# Shaping a minibinder against a bS18 acetyltransferase

The target was the [ribosomal protein bS18]-alanine N-acetyltransferase of Candidatus Schekmanbacteria, possibly just one domain of it, and the starting design was a helical minibinder of 94 residues. All structures and outcomes below were computed by comparing predicted complexes, and none was measured.

Target sequence: MTYDDMDEVLDIEKTSFPSPWTRTMFIAELERKGISFNYIVRTKDAEVKTILGYIVFWYLGEEAQIANIATNPEYLKRGIGEKLMRFSLNKIRALGSKEVFLEVRMSNLPAQSLYKKLGFEVYGIRKKYYSETGEDAILMYKPLAGL

Starting design: MSPRRPRSFEALERGEIRSKRQLLAAVLLLQQRSRHEDLRETYEQARRALRAYARSRGADPAPWEAELDAIYEAHRDDRDGFFRALDEFVERIR

Structure prediction before any mutation:
């Protein structure tokens, strides 16, 4: 992910979330070297290379946090979210983290199913975490197997 | 048996922030939550995190708390501005 990707990333972000990240927030992540990791997936063999999805995760030492993940709504159900997650989990393991954490909307059943498939487990619920909807967050973590 | 939580959240809740990496992690996780909560509550949690970090270093928290208080008052209605100023401030402190 680079500064040149921001307009396209923000268009996906605004269509994907009720409370989207701002340009300022994405720029801040690009500037947090060694802590914030920012990846995109693009079409590989198209005349116009389109962003299919993106992920931001934080390397926090023994733990990591999936901070944001989105798939281009025009390319849903193509395994892009799974590809982003598997790539990022491998990267996090290589960095030396022991556990990965995330939050997901209680209503977002497809994402919850994906995370369970990837070996994430529920460890709690944060009531009314998403204030714009009054929706609870499901708190999930994944232990990373050995070094 | 015991519920698992991010160590950075446990450290924040227990007042056990002992390194700048832990302080930064706590601030980033607070930023994640604050998108959906009142900024005042987030500011108060950040203030507790700063106090815990200062205590772990044997430092007086008052100068750092005063600067955070000024950042909050300047950015009460500007969530992005608050977090940008907080990030710059945390980067400067030792």
């Amino acid at each position: 992910m680079t500064y040149d990707d921001m307009d396209e990333v923000l268009d996906i972000e605004k269509t994907s979330f009720p409370s989207p990240w701002t340009r300022t927030m994405f720029i801040a992540e690009l500037e947090r070297k060694g802590i914030s990791f920012n990846y995109i997936v693009r079409t590989k063999d198209a005349e116009v290379k389109t962003i299919l999805g993106y992920i931001v995760f934080w390397y926090l030492g023994e733990e990591a946090q999936i901070a944001n993940i989105a798939t281009n709504p025009e390319y849903l159900k193509r395994g892009i979210g799974e590809k982003l997650m598997r790539f990022s989990l491998n990267k996090i393991r290589a960095l030396g983290s022991k556990e990965v954490f995330l939050e997901v909307r209680m209503s977002n059943l497809p994402a919850q199913s994906l995370y369970k498939k990837l070996g994430f487990e529920v460890y709690g619920i944060r009531k009314k975490y998403y204030s714009e909807t009054g929706e609870d967050a499901i708190l999930m973590y994944k232990p990373l197997a050995g070094l | 048996m015991s519920p698992r939580r991010p160590r950075s959240f446990e450290a924040l809740e227990r007042g056990e922030i002992r390194s700048k990496r832990q302080l930064l992690a706590a601030v980033l996780l607070l930023q994640q939550r604050s998108r959906h909560e009142d900024l005042r509550e987030t500011y108060e949690q950040a203030r507790r995190a700063l106090r815990a970090y200062a205590r772990s270093r044997g430092a007086d928290p008052a100068p750092w708390e005063a600067e955070l208080d000024a950042i909050y008052e300047a950015h009460r209605d500007d969530r992005d501005g608050f977090f940008r100023a907080l990030d710059e401030f945390v980067e400067r402190i030792r």

The binder laid helix 2 across the target's strands, where L28 and Q32 met target W58, and its far end reached target Y129 and Y130. The N-terminal loop lay along target F101, Y123 and Y141, and helix 1 began with backbone hydrogen bonds to target E63. From helix 5, D80 hydrogen-bonded to target T22 and D87 paired with target R32.

Each candidate was made from, and compared with, the working design, meaning the best so far. Mutations are always in the binder, and target residues are labelled as such.

1. The first candidate carried L28A+Q32K, both in helix 2. L28 had packed against target R32 and W58, while Q32 had touched target W58 and A67 and hydrogen-bonded to the latter's backbone. Predicted affinity rose, and this became the working design. A28 kept both neighbours. K32 preserved the glutamine's contacts, reached target W21 and formed a salt bridge with target E103, although a bridge from R7 to target E62 was lost. Lysine plausibly suited a site with aromatic walls and an acid nearby, but the two mutations shared the credit.

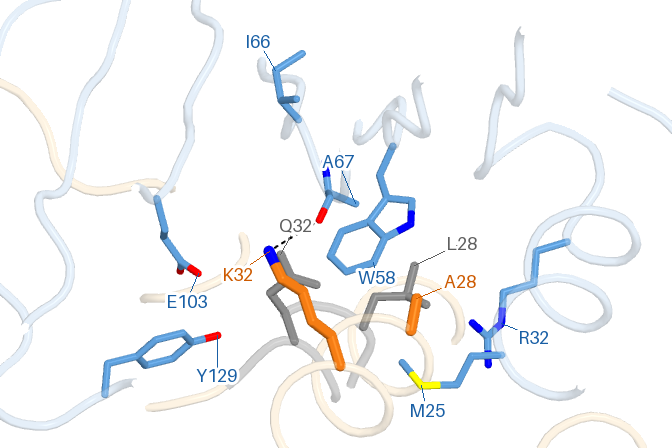
Q32K and L28A near target W58, A67 and E103, with old side chains gray, new ones orange and target residues blue. These views use one predicted model apiece and draw its polar contacts as dashes; the text goes by what most predictions agree on, which may be fewer bonds.

2. E13N replaced a helix 1 glutamate that had formed a salt bridge with target R126. The candidate was far less likely to bind, by the model, and no reliable pose emerged. Neutral asparagine could not offset the arginine's charge, which may have mattered especially because binder R33 also lay near it.

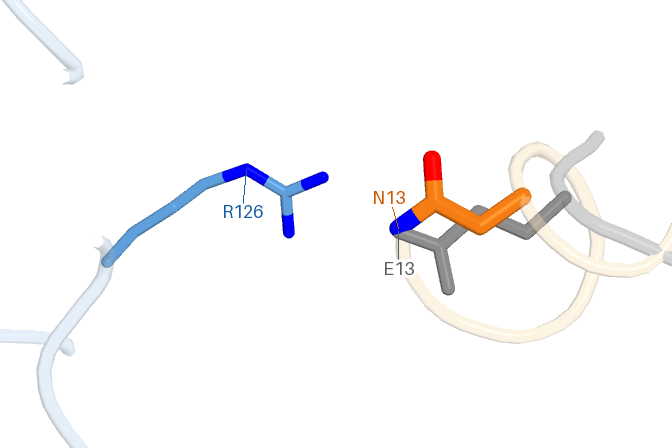
E13N beside target R126.

3. P3M+A28Y changed a loop proline resting on target Y123 and Y141, and the alanine facing target R32 and W58. The pair ranked worse and was dropped. M3 only grazed target Y123. Y28 added target I35, but R21 lost that residue and Q31 lost target M25. Either the looser loop or a bulky ring shifting helix 2 could have been responsible.

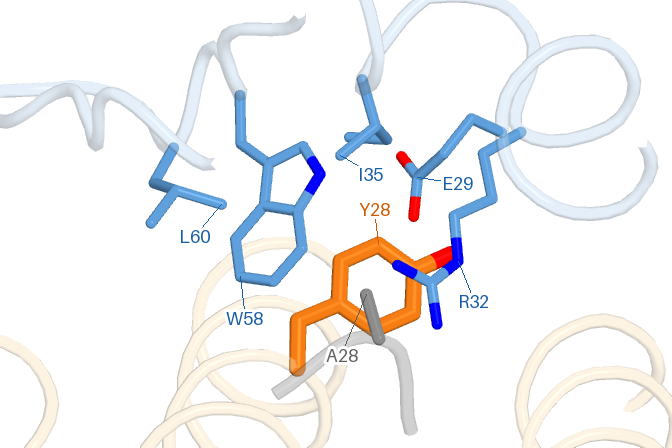
A28Y among target R32, I35 and W58.

4. L29V shortened a helix 2 side chain lying against target W58. The modelled interaction got stronger, and the mutation was kept. Valine held the same contact, while R21 gained packing on target L60 and H36 a hydrogen bond to target E132. Gains at both ends suggested that the smaller residue let the whole helix settle better.

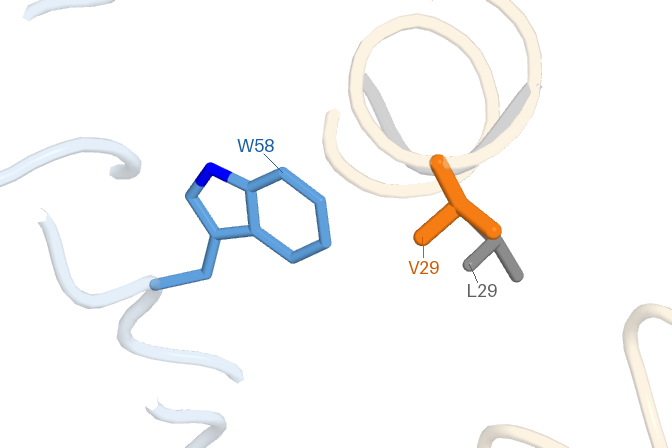
L29V against target W58.

5. Next came V27P+R35I, both in helix 2. V27 had only brushed target R32, whereas R35 had packed on target W21 and M25 and hydrogen-bonded to the backbone of target S19. Predicted affinity fell sharply, and the model could not place the binder with confidence. Proline, which lacks the amide hydrogen a helix needs, was the likelier culprit, though isoleucine may have contributed.

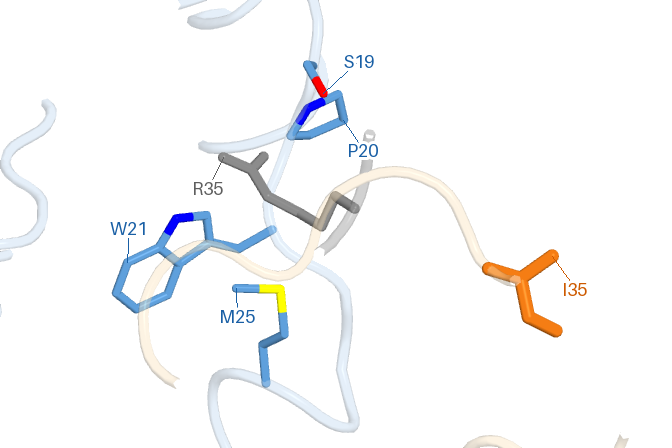
R35I, laid onto the working design's pose, near target S19, P20, W21 and M25.

6. K32N+E91G altered the lysine that touched target W21, W58, A67 and E103, along with a helix 5 glutamate without lasting target contacts. The ranking was essentially unchanged, so the working design stayed. N32 gave up the salt bridge and the backbone hydrogen bond, but packed on both tryptophans and hydrogen-bonded to target W21. The position apparently accepted more than one polar solution.

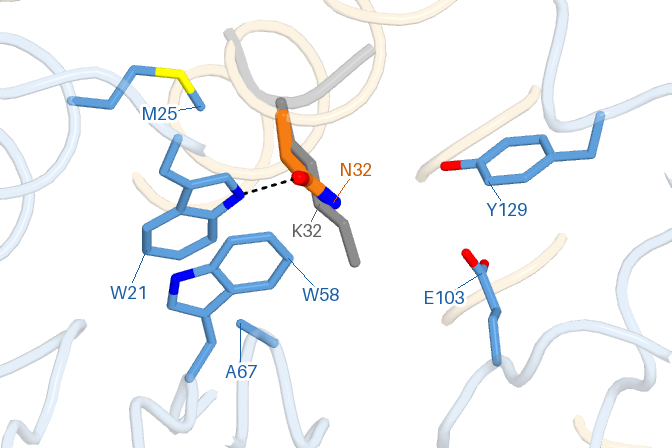
K32N near target W21, W58, A67 and E103.

7. This candidate combined R4Q+V29L+R33F+D80Y. R4 had paired with target E99 and packed on target Y141, V29 had touched target W58, R33 had sat near the like charge of target R126, and D80 had hydrogen-bonded to target T24. It ranked far worse, with no dependable pose. Reversing the favourable valine substitution and removing two polar contacts could all have hurt, masking any benefit from relieving the charge repulsion.

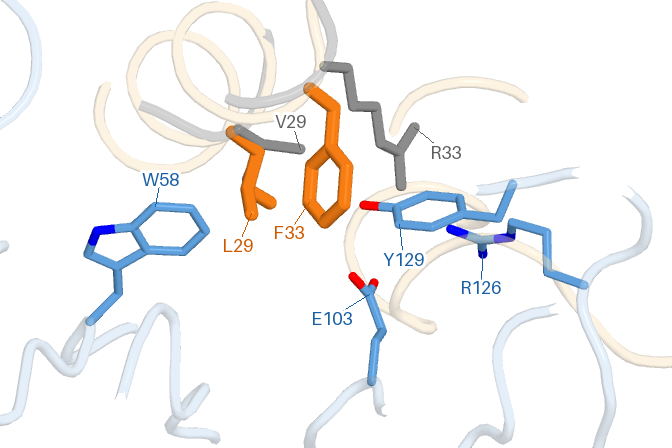
R33F and V29L, laid onto the working design's pose, near target W58 and R126.

8. R4P+K32P replaced the binder's salt-bridge partners for target E99 and E103, the second of which also lay on target W21 and W58. Predicted affinity decreased steeply, and the binding mode became uncertain. Since asparagine had been tolerated at position 32, a proline distorting helix 2 seemed a better explanation than the loss of that charge. R4P may have added to the damage.

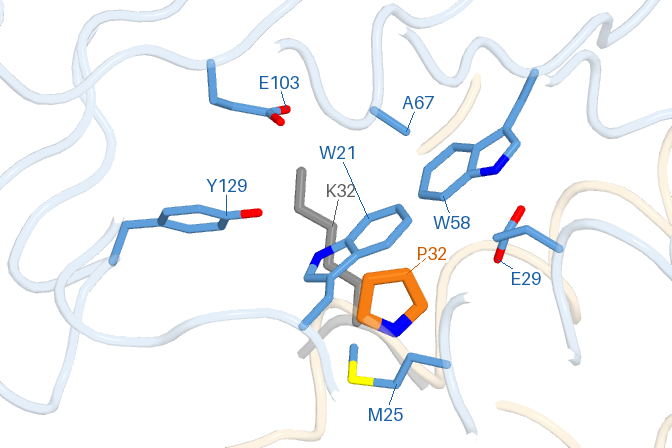
K32P near target W21, W58 and E103.

9. In R4K+Q31N, the loop arginine had contacted target E99 and Y141, and the helix 2 glutamine had packed on target M25 and hydrogen-bonded to target R32. The candidate was more likely to bind, by the model, and became the working design. Both new residues kept their packing but lacked the old polar bonds. R35 moved its hydrogen bond to the backbone of target P20, and D80 shifted toward target T22. These contacts did not clearly explain the gain.

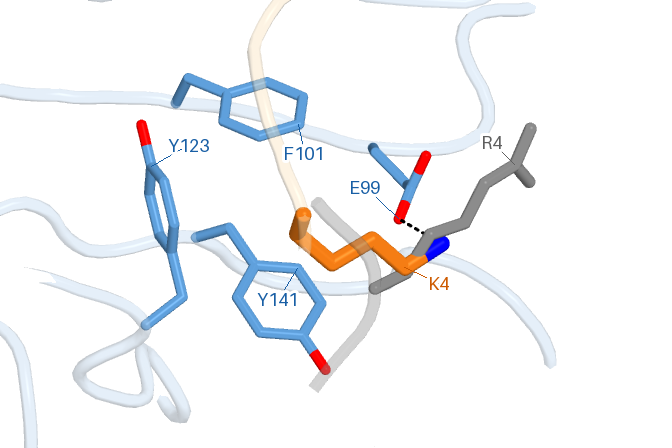
R4K beside target E99, F101, Y123 and Y141.

10. F9G+A28E changed a helix 1 phenylalanine packed on target Q65 and the alanine beside target R32 and W58. The modelled interaction got much weaker, leaving no trustworthy pose. Glycine removed a large side chain and may have loosened helix 1, while glutamate may have been hard to bury against a tryptophan, even with an arginine nearby.

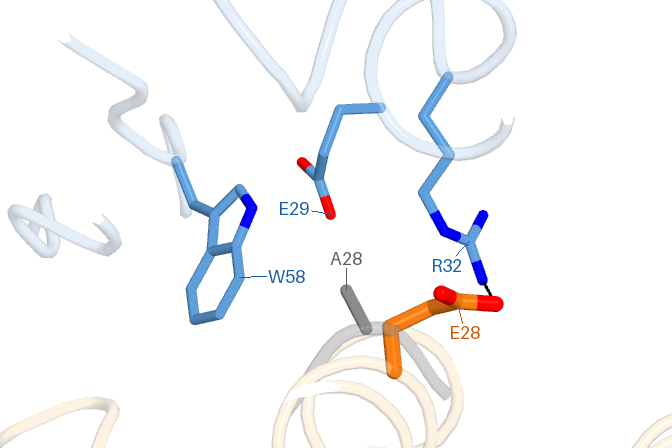
A28E near target E29, R32 and W58.

11. R5I+R35M replaced a loop arginine that skimmed target E63, F101 and Y123, and the arginine that packed on target M25 and bonded to the backbone of target P20. Predicted affinity held level, and neither mutation was adopted. I5 hardly touched target F101, while M35 spread over target S19, P20, W21 and M25. Nonpolar packing seemed able to stand in for the hydrogen bond.

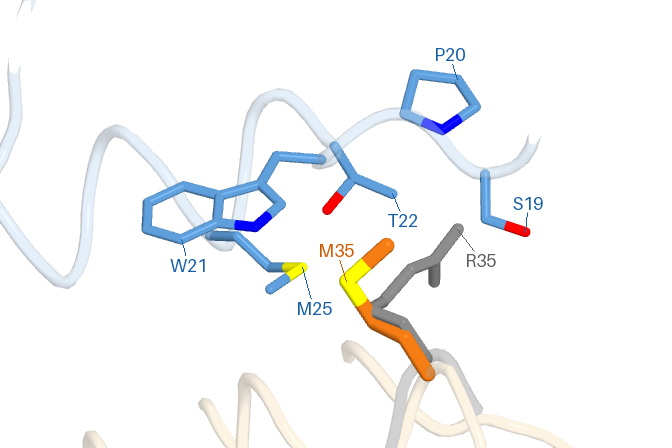
R35M against target S19, P20, W21 and M25.

12. Four mutations came together in K4R+R21W+L24V+A28S. K4 had packed on target E99 and Y141. At the start of helix 2, R21 had hydrogen-bonded to the backbones of target G34 and Y59, L24 had touched target I35, and A28 had faced target R32 and W58. The candidate ranked worse. R4 regained its salt bridge but lost target Y141, V24 added target R32, and S28 hydrogen-bonded to target E29 and R32. W21 packed on target I35, Y59 and L60 without either backbone bond, a loss that may have outweighed the new contacts.

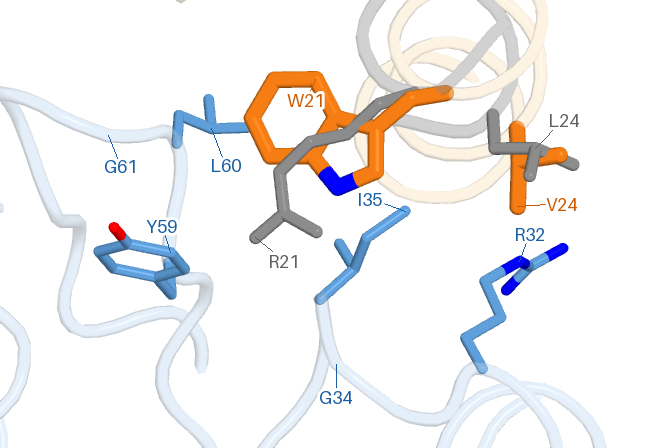
R21W and L24V near target G34, I35, Y59 and L60.

13. F9W+R21H+A25V+D80G touched three helices. F9 had rested on target Q65, R21 had bonded to the backbones of target G34 and Y59, A25 had lightly met target I35 and L60, and D80 had bonded to target T22. Predicted affinity fell a long way, and no convincing complex was found. Crowding at positions 9 and 25 or lost hydrogen bonds at 21 and 80 were plausible causes that could not be separated.

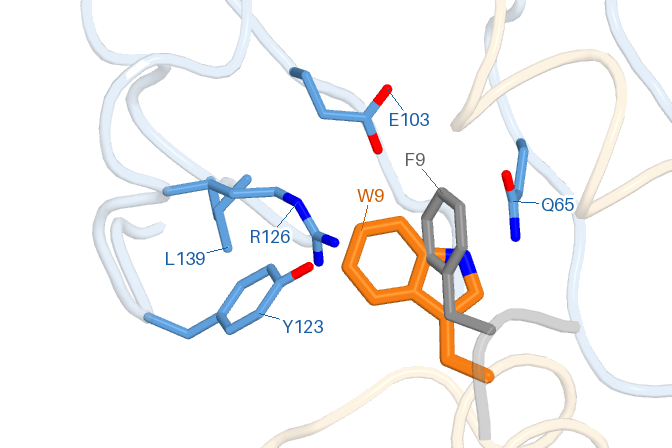
F9W near target Q65, E103 and R126.

14. R5W+D87M exchanged the arginine at the edge of target F101 and Y123, and the helix 5 aspartate paired with target R32. By the model, this candidate was much less likely to bind, and its placement was unresolved. Methionine could not keep the salt bridge. Position 5 had tolerated isoleucine, but tryptophan may have been too large.

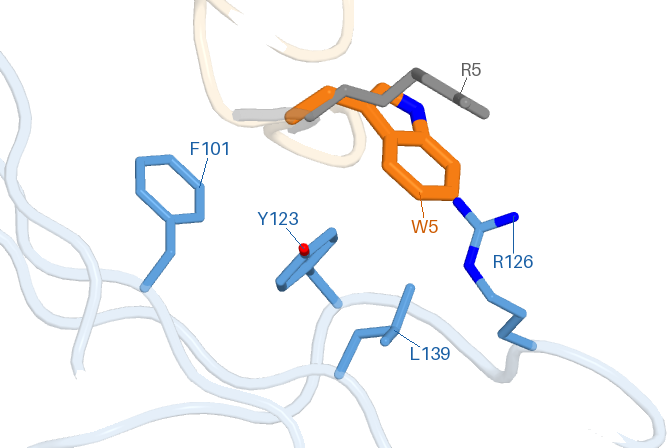
R5W near target F101 and Y123.

15. S8I changed a helix 1 serine whose backbone hydrogen-bonded to target E63. Predicted affinity increased, and the mutation joined the working design. I8 retained that bond and added packing on target L60. Because the bond belonged to the main chain, the side chain was evidently free to cover a nearby hydrophobic surface.

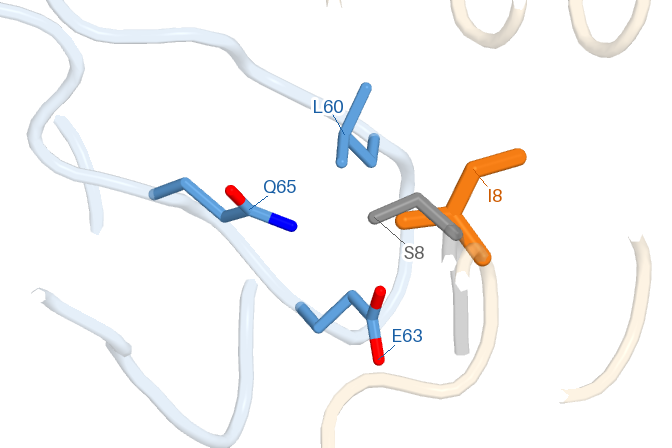
S8I beside target L60, E63 and Q65.

16. In H36V+D80Y, the helix 2 histidine had packed on target Y129 and Y130 and hydrogen-bonded to target S131 and E132, while the aspartate had bonded to target T22 and touched target T24. The pair ranked far worse. V36 reached only target Y129, Y80 only target T24, and R21, N31 and R84 also lost contacts. Removing polar anchors at two sites probably loosened the whole interface.

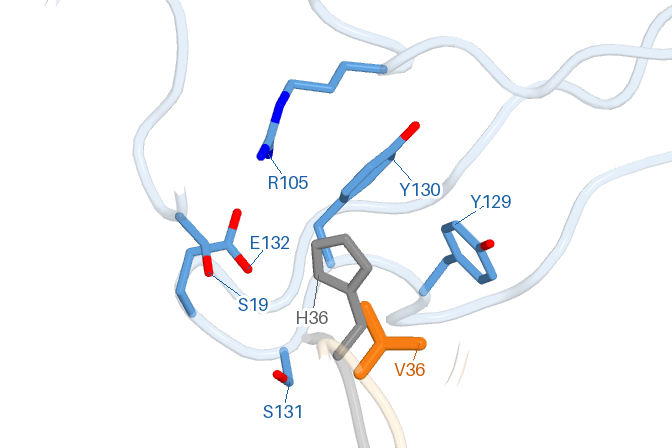
H36V near target Y129, Y130, S131 and E132.

17. M1S+R35L+S56A+R76P included just one interface residue, R35, which had packed on target M25 and bonded to the backbone of target P20. The others, in two loops and helix 3, had made no persistent target contact. The modelled interaction got stronger, and all four were carried forward. L35 kept only the packing on target M25, and K32 lost touch with target W21. Helix-friendly leucine may have suited the methionine, or the distant mutations may have steadied the fold; the contacts alone did not account for the result.

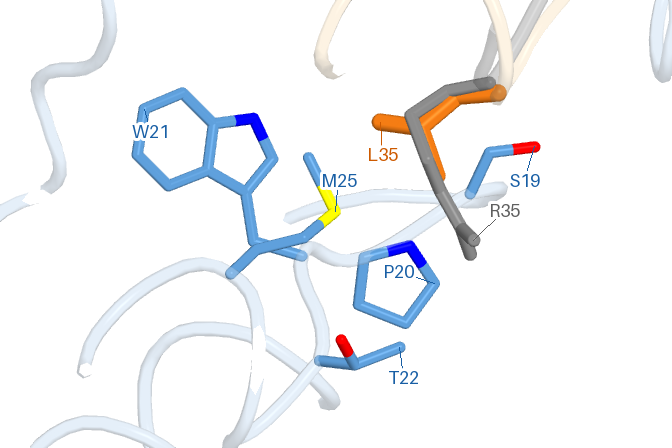
R35L near target P20, W21 and M25.

18. R5M+R21K+L35H+D80Y changed the residue skimming target F101 and Y123, the arginine bonded to the backbones of target G34 and Y59, the leucine on target M25, and the aspartate bonded to target T22. Predicted affinity decreased greatly, and the candidate was set aside. M5 remained marginal, and H35 gained hydrogen bonds to target S19 and P20. K21 lost both backbone bonds, and Y80 packed on target T22, T24 and M25 without a hydrogen bond. The new contacts apparently could not replace those lost at positions 21 and 80.

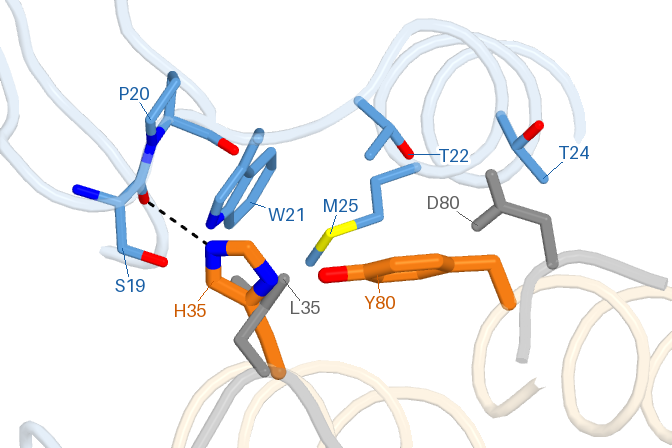
L35H and D80Y near target S19, P20, T22, T24 and M25.

The best design overall was candidate 17, carrying M1S+R4K+S8I+L28A+L29V+Q31N+Q32K+R35L+S56A+R76P. It ranked far better than the start, and its interface was predicted with confidence.

Final design: SSPKRPRIFEALERGEIRSKRQLLAAVAVLNKRSLHEDLRETYEQARRALRAYARARGADPAPWEAELDAIYEAHPDDRDGFFRALDEFVERIR

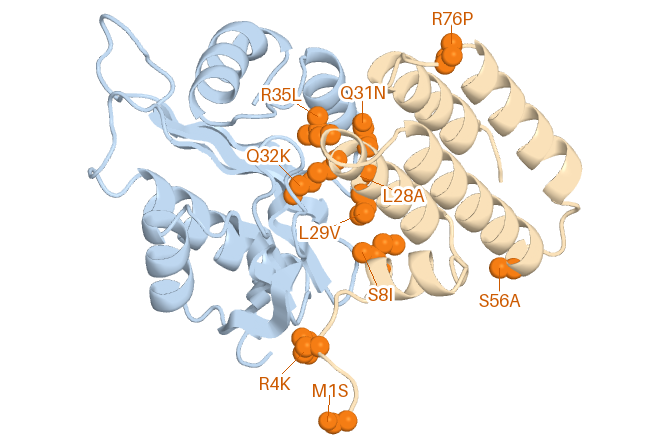
The final complex, with the target pale blue, the binder pale orange and side chains that differ from the start as orange spheres.

The predictions favored an unbroken helix 2 with compact nonpolar residues, A28 and V29, against target W58. Beside them, K32 paired with target E103, though asparagine was tolerated. Nonpolar side chains also suited position 8, on target L60, and position 35, where leucine or methionine met target M25. In the final model, K4 packed on target F101, Y123 and Y141 and formed a salt bridge with target E99, while P6 and F9 supplied further packing.

Around this core, the predictions favored keeping the polar anchors: an acid at position 13 for target R126, R21 for the backbones of target G34 and Y59, H36 for target Y129, Y130 and E132, D80 for target T22, and D87 for target R32. Only E13 was tested alone, so the case for the others was less direct. The predictions argued against proline within helix 2, tyrosine or polar residues at position 28, replacing F9, and trading these anchors for extra bulk, although each of those changes was seen only alongside other mutations.